# Fitting a nanobody to a bacterial transcriptional regulator

A binder at this site meets a mixture of chemistries. The target, a bacterial transcriptional regulator, presents aromatic and aliphatic side chains among charged ones, so a nanobody must cover nonpolar surface while satisfying the polar groups around it. All structures and outcomes here are computed from models of the complex rather than measured.

Target sequence: MSIRCEVTIRLDKCALFFKALSDETRRKIIELLKKQEMCVSEIVDNFSMAQPSITHHLSILKNAGLVDCKKVGKQVYYFVDCCCLEDCCKEIMKRFEVNL

Starting nanobody: QVQLQESGGGLVQAGGSLRLSCAASGSISGFRFVDWDRQAPGKQRELVATISGRGRINYADSVKGRFTISRDNAKNTVYLQMNSLKPEDTAVYYCNALIRTSSGKLRDYWGQGTQVTVSS

In silico complex, binder last:
């Protein structure tokens, strides 16, 4: 968990962030994890797809900085960690001269 | 700077109760996860209980029904209520936490441990 949001946000990092959110399944995973920390099996129970597919989606979300995980005993729990979201939104708004 | 401080350990007779506290000092936005671990002499450290920021609670089978983990967010403190204590509960109890600091970063923190001794 050592490199959560330690890197200065760049536009290519923001592209990964938005690409990760473009998929409907990944958006649904985010909505679940906003409500509760969940292990992979609990997430899988909400979908009609195999665990490797859910694990693949989770890896994309984690690489984009949208979720993180913690090992608790033998289980790995995922949760939302969008510490880079504000920085990405600010960078995009700055580039398009949007002031909200 | 964030620090964890454990308290509430001590000597108690079998069947008794103790309440451990784990308090975070410094500027924090909240706990994401707090674990209570324990380590008895000559044994491996084992997870006892966990509470998450969204309220997920897990217990080791050996303490289920006897121990209760809880949180007071106003005091940035997590508690472990230990009832019906047995000699095999004797160990150093450690508080470990994943804490969101006021800067928004998640970081791991470790307490120093508090001794619990249950006499027969």
């Amino acid at each position: 968990m050592s490199i959560r949001c330690e890197v200065t946000i760049r536009l290519d990092k923001c592209a990964l962030f938005f690409k990760a959110l473009s998929d409907e399944t990944r958006r649904k995973i985010i909505e679940l994890l906003k409500k509760q920390e969940m292990c992979v099996s609990e997430i899988v129970d909400n979908f009609s797809m195999a665990q490797p597919s859910i694990t693949h989606h989770l890896s994309i979300l984690k690489n984009a900085g949208l979720v993180d995980c913690k090992k608790v005993g033998k289980q790995v729990y995922y949760f939302v960690d969008c510490c880079c979201l504000e920085d990405c939104c600010k960078e995009i708004m700055k580039r398009f001269e949007v002031n909200l | 700077q964030v620090q964890l401080q454990e308290s509430g350990g001590g000597l108690v007779q079998a069947g008794g109760s103790l309440r451990l506290s784990c308090a975070a000092s410094g500027s924090i936005s909240g706990f994401r996860f707090v674990d209570w671990d324990r380590q008895a002499p000559g044994k491996q450290r084992e997870l006892v209980a966990t509470i998450s920021g969204r309220g997920r609670i897990n217990y080791a089978d050996s303490v289920k029904g006897r121990f209760t983990i809880s949180r007071d967010n106003a005091k940035n403190t997590v508690y472990l209520q230990m009832n019906s204590l047995k000699p095999e509960d004797t160990a150093v109890y450690y508080c470990n936490a994943l804490i969101r600091t006021s800067s928004g970063k998640l970081r791991d923190y470790w307490g120093q441990g508090t001794q619990v001794t249950v006499s027969s």

Numbering runs sequentially along each chain, not by an antibody scheme. Each variant is built from, and compared with, the best so far, called the working design.

## The surface around target Glu37 and Phe79

Does predicted binding drop with Ser52→Asn and Arg100→His? Yes, it drops. In the starting nanobody, Ser52 in CDR2 hydrogen-bonds to target Glu37, and Arg100 in CDR3 forms a salt bridge with target Asp81. Histidine is shorter and usually neutral, a doubtful stand-in for arginine, but the variant cannot be placed reliably and neither substitution can be singled out.

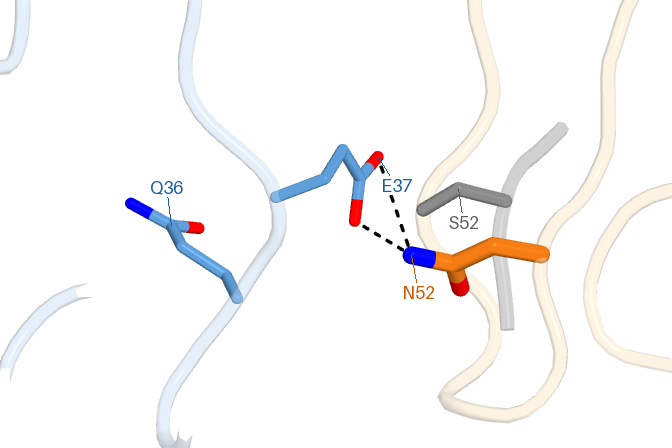
Ser52→Asn beside target Gln36 and Glu37, with the old side chain gray, the new one orange and target residues blue. These views use one predicted model apiece and draw its polar contacts as dashes; the text goes by what most predictions agree on, which may be fewer bonds.

Is Gly53→Ser in CDR2 a predicted downgrade? No, essentially a lateral move. The glycine backbone hydrogen-bonds to target Glu37, whereas serine only grazes it. The loss seems to cost little, and the working design stays.

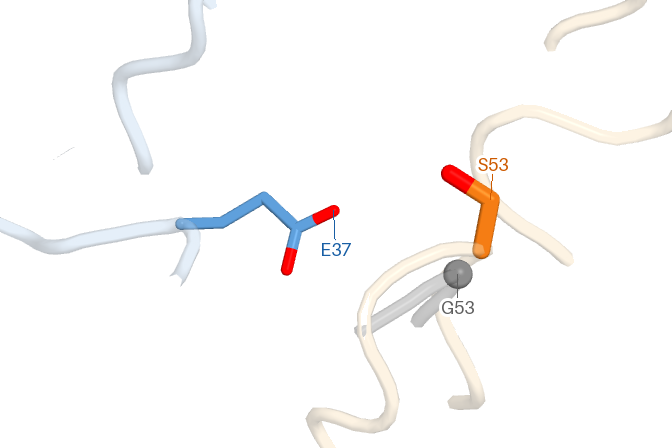
Gly53→Ser beside target Glu37.

Do Phe33→Lys, Asn58→Trp and Leu98→Asp together help or harm predicted binding? They harm it. Phe33 in CDR1 rests against target Glu37, Lys70, Val72, Tyr77 and Phe79. Leu98 in CDR3 also covers Phe79, and Asn58 in CDR2 hydrogen-bonds to Tyr77. Putting charges on this largely nonpolar patch is plausibly costly, though no dependable arrangement emerges to confirm it.

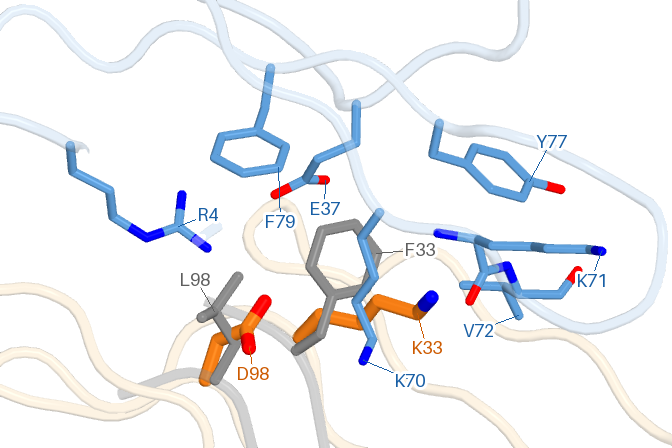
Phe33→Lys and Leu98→Asp, laid onto the earlier pose, with target residues including Lys70, Val72, Tyr77 and Phe79.

Would you expect Gly55→Tyr in CDR2 to destabilise the complex? Yes, the modelled complex is likely destabilised. Gly55 has no lasting target contact and the variant's position is uncertain, so contacts offer no explanation. A bulky ring may disturb the loop itself.

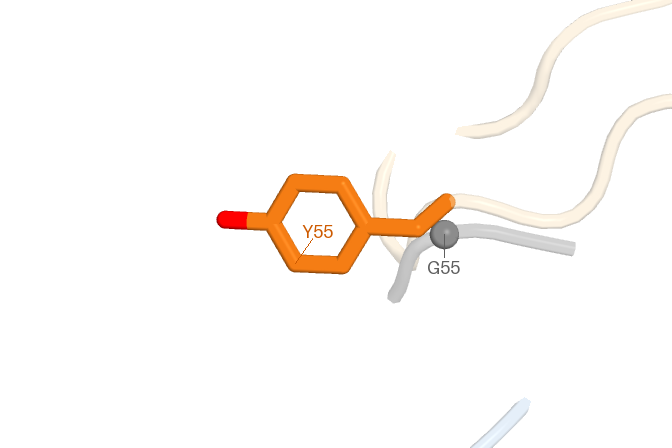
Gly55→Tyr, with no target residue close enough to be drawn.

Is the variant with Ser52→His and Arg107→Thr a stronger predicted binder? No, about equivalent. His52 gives up the hydrogen bond to target Glu37 but lies against both Glu37 and Tyr77. In CDR3, Thr107 loses a faint touch on target Arg4. Binder Arg54, Arg56 and Leu106 also shed some packing, which the new ring may offset. Neither substitution is kept.

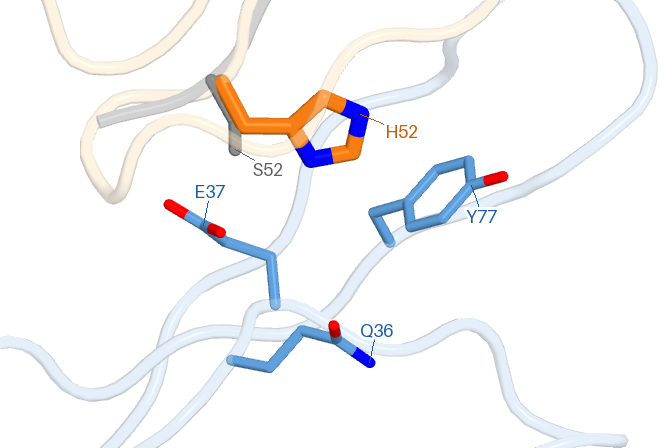
Ser52→His with target Gln36, Glu37 and Tyr77.

Would you expect Arg32→Glu and Asn58→Phe to help the binder engage? No, they should hinder engagement, and the model finds no convincing fit. Arg32 in CDR1 pairs with target Glu37 and leans on Phe79, so glutamate would set like charges together. Phenylalanine also cannot keep Asn58's hydrogen bond to target Tyr77. Either could contribute.

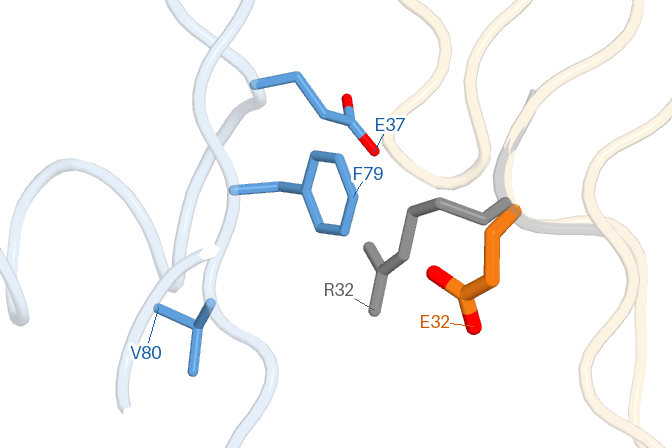
Arg32→Glu, laid onto the earlier pose, with target Glu37, Phe79 and Val80.

Does predicted binding fall with Phe33→Trp, Asp35→Gln and Leu98→Gln? Yes, it falls. Asp35 in CDR1 loses the charge that pairs with target Lys70, while the two nonpolar residues over target Phe79 become larger and more polar, respectively. With the binding geometry unresolved, these effects cannot be separated.

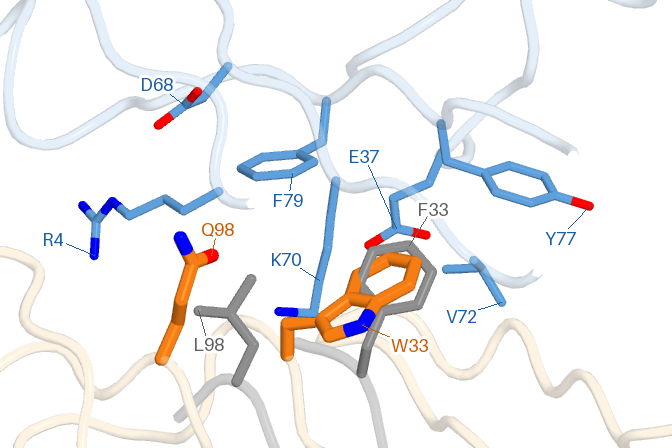
Phe33→Trp and Leu98→Gln with target residues including Lys70, Val72, Tyr77 and Phe79.

## The CDR2 and CDR3 edges

Should Gly53→Asn, Lys105→Val and Asp108→Val count as a predicted downgrade? Yes, a downgrade. Gly53 has its backbone bond to target Glu37, but in CDR3, Lys105 only brushes target Cys5 and Asp108 has no steady partner. The variant docks unreliably, and these sparse contacts do not reveal why.

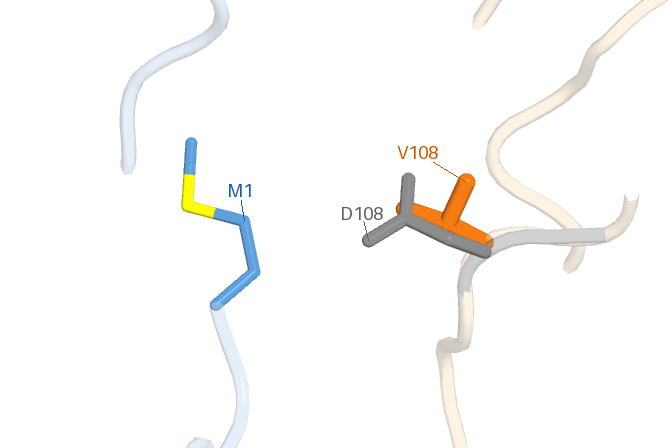
Asp108→Val, laid onto the earlier pose, with target Met1.

Does Arg56→Tyr in CDR2 help or harm? It harms predicted binding and leaves the pose in doubt. Arg56 forms a salt bridge with target Glu42, hydrogen-bonds to the backbone of Glu37 and rests on Tyr77. Tyrosine might preserve the packing, but it lacks the charged, branched tip that probably suits this spot.

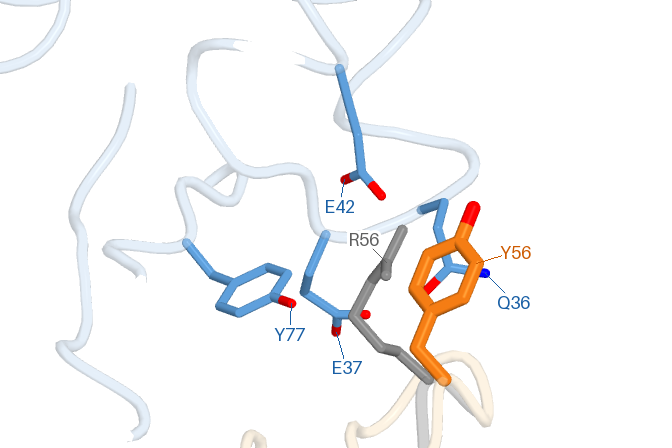
Arg56→Tyr, laid onto the earlier pose, with target Gln36, Glu37, Glu42 and Tyr77.

Is Asp108→Met alone expected to destabilise the complex? Yes, it likely does. Asp108 makes no consistent target contact in this design, yet the variant has no trustworthy placement. The contacts do not explain this, although the aspartate might support the shape of CDR3.

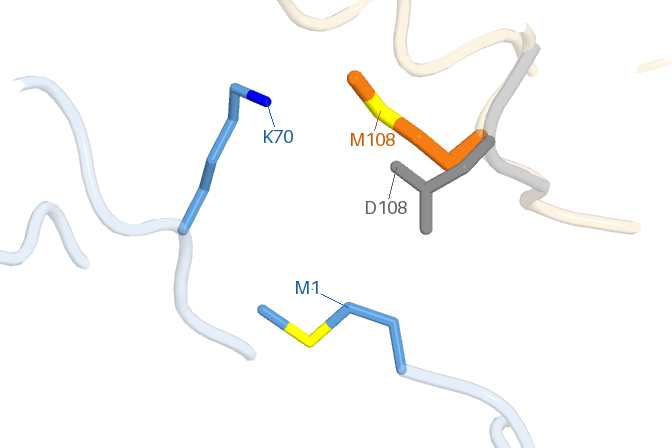
Asp108→Met, laid onto the earlier pose, with target Met1 and Lys70.

Is the Gly53→Lys variant a stronger predicted binder? Yes, far stronger, and it becomes the working design. Lys53 keeps the backbone hydrogen bond to target Glu37. Binder Arg54 gains a backbone bond to target Gln36, while Leu106 loses its packing against target Asp81. No salt bridge appears for the lysine, so these modest shifts hardly explain the size of the gain. A positive charge near an acidic surface may help, which would fit serine's lack of effect.

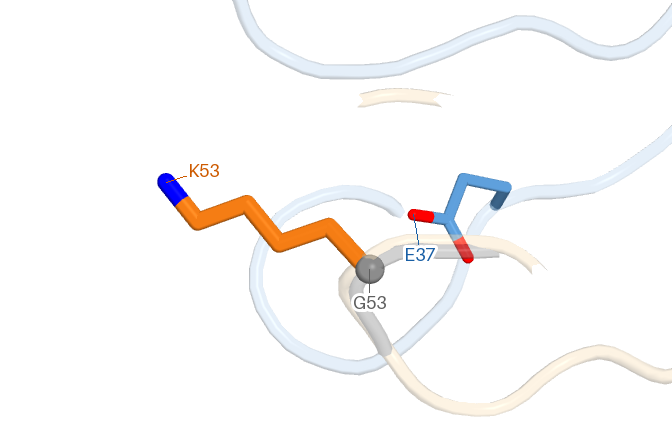
Gly53→Lys beside target Glu37.

Would you expect Arg54→Leu, Lys105→Ser and Arg107→Gly to help engagement? Yes, the prediction improves, and all three are carried forward. Leu54 loses arginine's contacts with target Lys34 and Lys35 and the backbone bond to Gln36, but still lies against Gln36 and Glu37 and keeps its backbone bond to Glu37. Ser105 and Gly107 lightly touch the target's N-terminal segment, where their predecessors had no steady contact.

Between them, binder Leu106 now makes backbone-to-backbone hydrogen bonds with target Arg4 and Cys5, and Leu98 gains packing on Arg4. Smaller, uncharged neighbours may let CDR3 pair with this strand, though no substitution is tested alone.

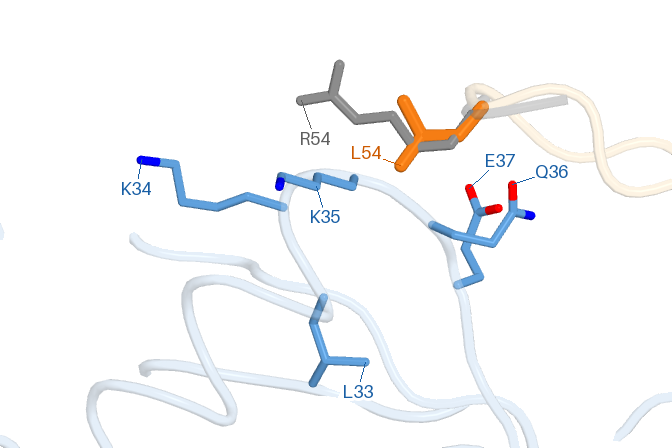
Arg54→Leu beside target Leu33, Lys34, Lys35, Gln36 and Glu37.

## The target's strands and the neighbouring Glu37 loop

Does predicted binding drop with Phe33→Met? Yes, sharply. Phe33 now contacts target Glu37, Lys70, Val72 and Phe79. Methionine keeps Lys70 and Phe79 and reaches Tyr77, but misses the other two. Binder Asp35, Leu47 and Asn96 gain contacts with target Val72, Gly73 and Lys70, respectively.

Meanwhile, binder Leu106 loses its bond to target Cys5. Asp108, which in the working design now has a backbone bond to target Ser2 and a salt bridge with Arg4, loses both. The flat ring may therefore seat the whole nanobody in a way that a flexible chain cannot.

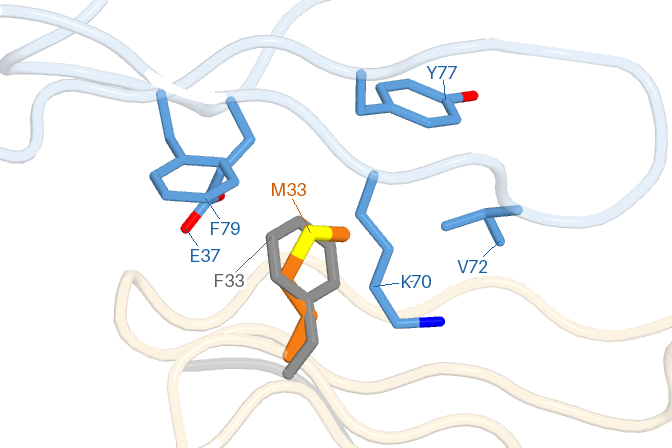
Phe33→Met with target Glu37, Lys70, Val72, Tyr77 and Phe79.

Is the variant with Gly55→Asn and Asn58→Tyr a predicted downgrade? No, an upgrade, and both substitutions join the working design. Asn58 by now rests on target Val72, and tyrosine extends that contact to Gly73. Asn55 loses glycine's slight touch on target Glu37. Broader coverage by the ring is a plausible cause, but it is not isolated, and the earlier aromatics at position 58 came in combinations that fared worse.

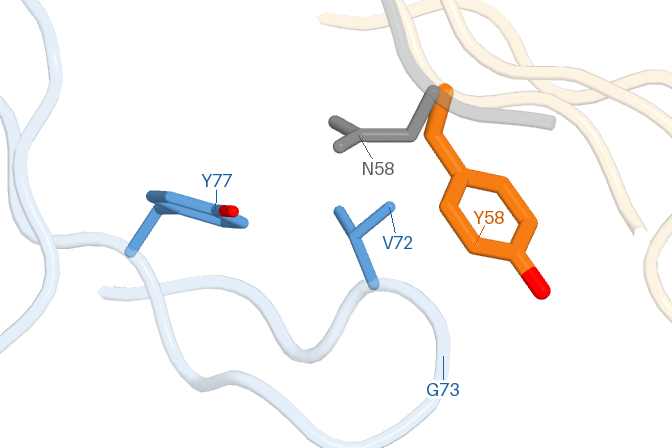
Asn58→Tyr with target Val72, Gly73 and Tyr77.

Does Phe33→Lys on its own help or harm predicted binding? It harms it greatly, and the model cannot settle the complex. Lysine removes the ring from target Val72 and Phe79 and would bring a positive charge near Lys70. Evidently, nearby Glu37 does not compensate.

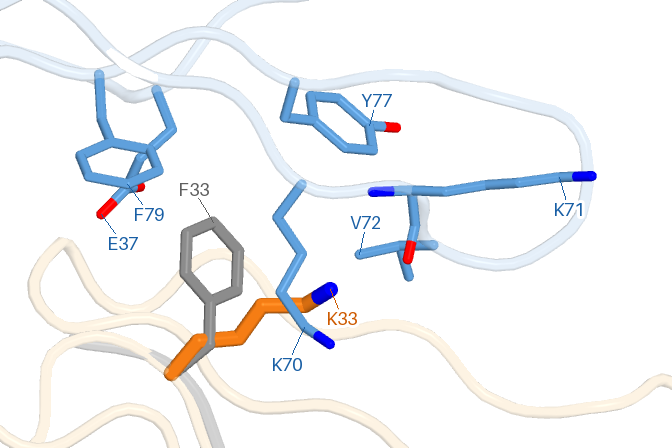
Phe33→Lys, laid onto the earlier pose, with target residues including Glu37, Lys70, Val72 and Phe79.

Would you expect Phe33→Pro to destabilise the complex? Yes, the predicted loss is large, with no credible binding arrangement. Proline is nonpolar but probably too short to span target Glu37, Lys70, Val72 and Phe79, and it also constrains the backbone.

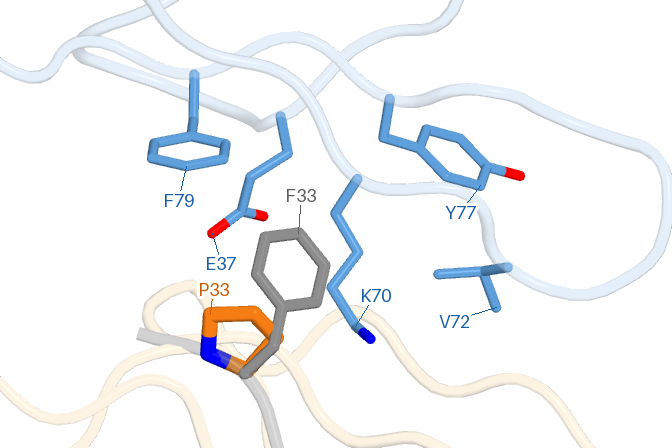
Phe33→Pro, laid onto the earlier pose, with target Glu37, Lys70, Val72, Tyr77 and Phe79.

Is the Arg32→Gln variant a stronger predicted binder? No, roughly equivalent, so arginine stays. Glutamine keeps the packing on target Phe79 but loses the salt bridge and packing with Glu37, while binder Lys53 regains a backbone bond to Glu37. The salt bridge seems dispensable in this setting.

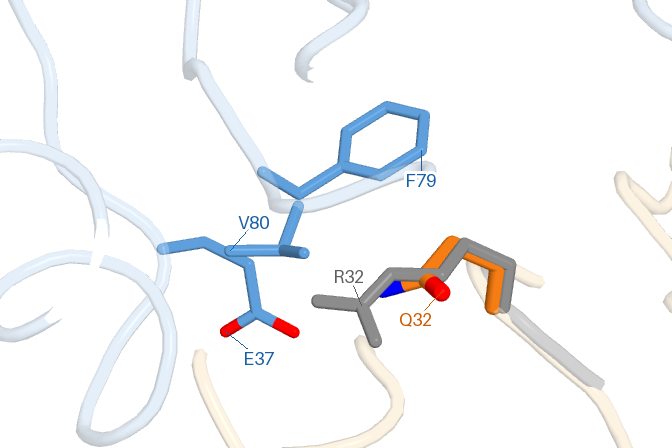
Arg32→Gln with target Glu37, Phe79 and Val80.

## What this target wants from a binder

The best design carries Gly53→Lys, Arg54→Leu, Gly55→Asn, Asn58→Tyr, Lys105→Ser and Arg107→Gly. It is predicted to bind far better than the start, with a confidently modelled interface.

Final nanobody: QVQLQESGGGLVQAGGSLRLSCAASGSISGFRFVDWDRQAPGKQRELVATISKLNRIYYADSVKGRFTISRDNAKNTVYLQMNSLKPEDTAVYYCNALIRTSSGSLGDYWGQGTQVTVSS

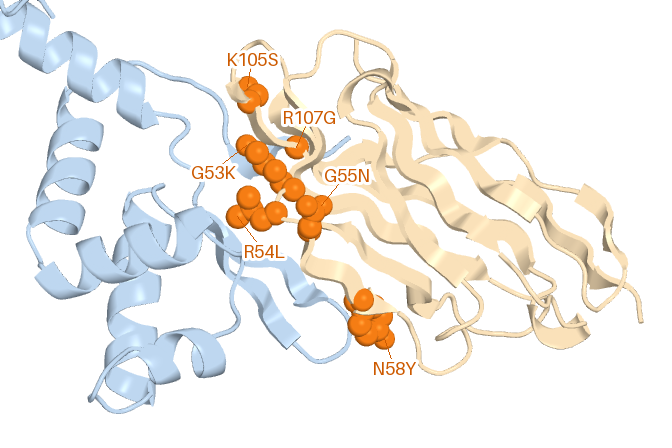
The final complex, with the target pale blue, the binder pale orange and side chains that differ from the start as orange spheres.

The predictions favor phenylalanine at binder position 33, spanning target Val72 and Phe79. Leu47, Thr50 and Tyr58 add packing on Val72, and Leu98 and Leu106 on Phe79. Around this core, binder Arg56, Asp35, Arg100 and Asp108 pair with target Glu42, Lys70, Asp81 and Arg4, respectively, though only positions 56 and 108 are tested singly.

Near the target's Glu37 loop, the models favor lysine at 53, with Ser52 and the backbone of Leu54 supplying hydrogen bonds, and they tolerate glutamine at 32. Along the target's N-terminal strand, they favor backbone pairing through binder positions 106 and 108, seen with small, uncharged residues at 105 and 107. Binder Tyr109 and Trp110 complete that edge by covering target Met1.

The predictions argue against methionine, lysine or proline at 33, tyrosine at 55 or 56, and methionine at 108.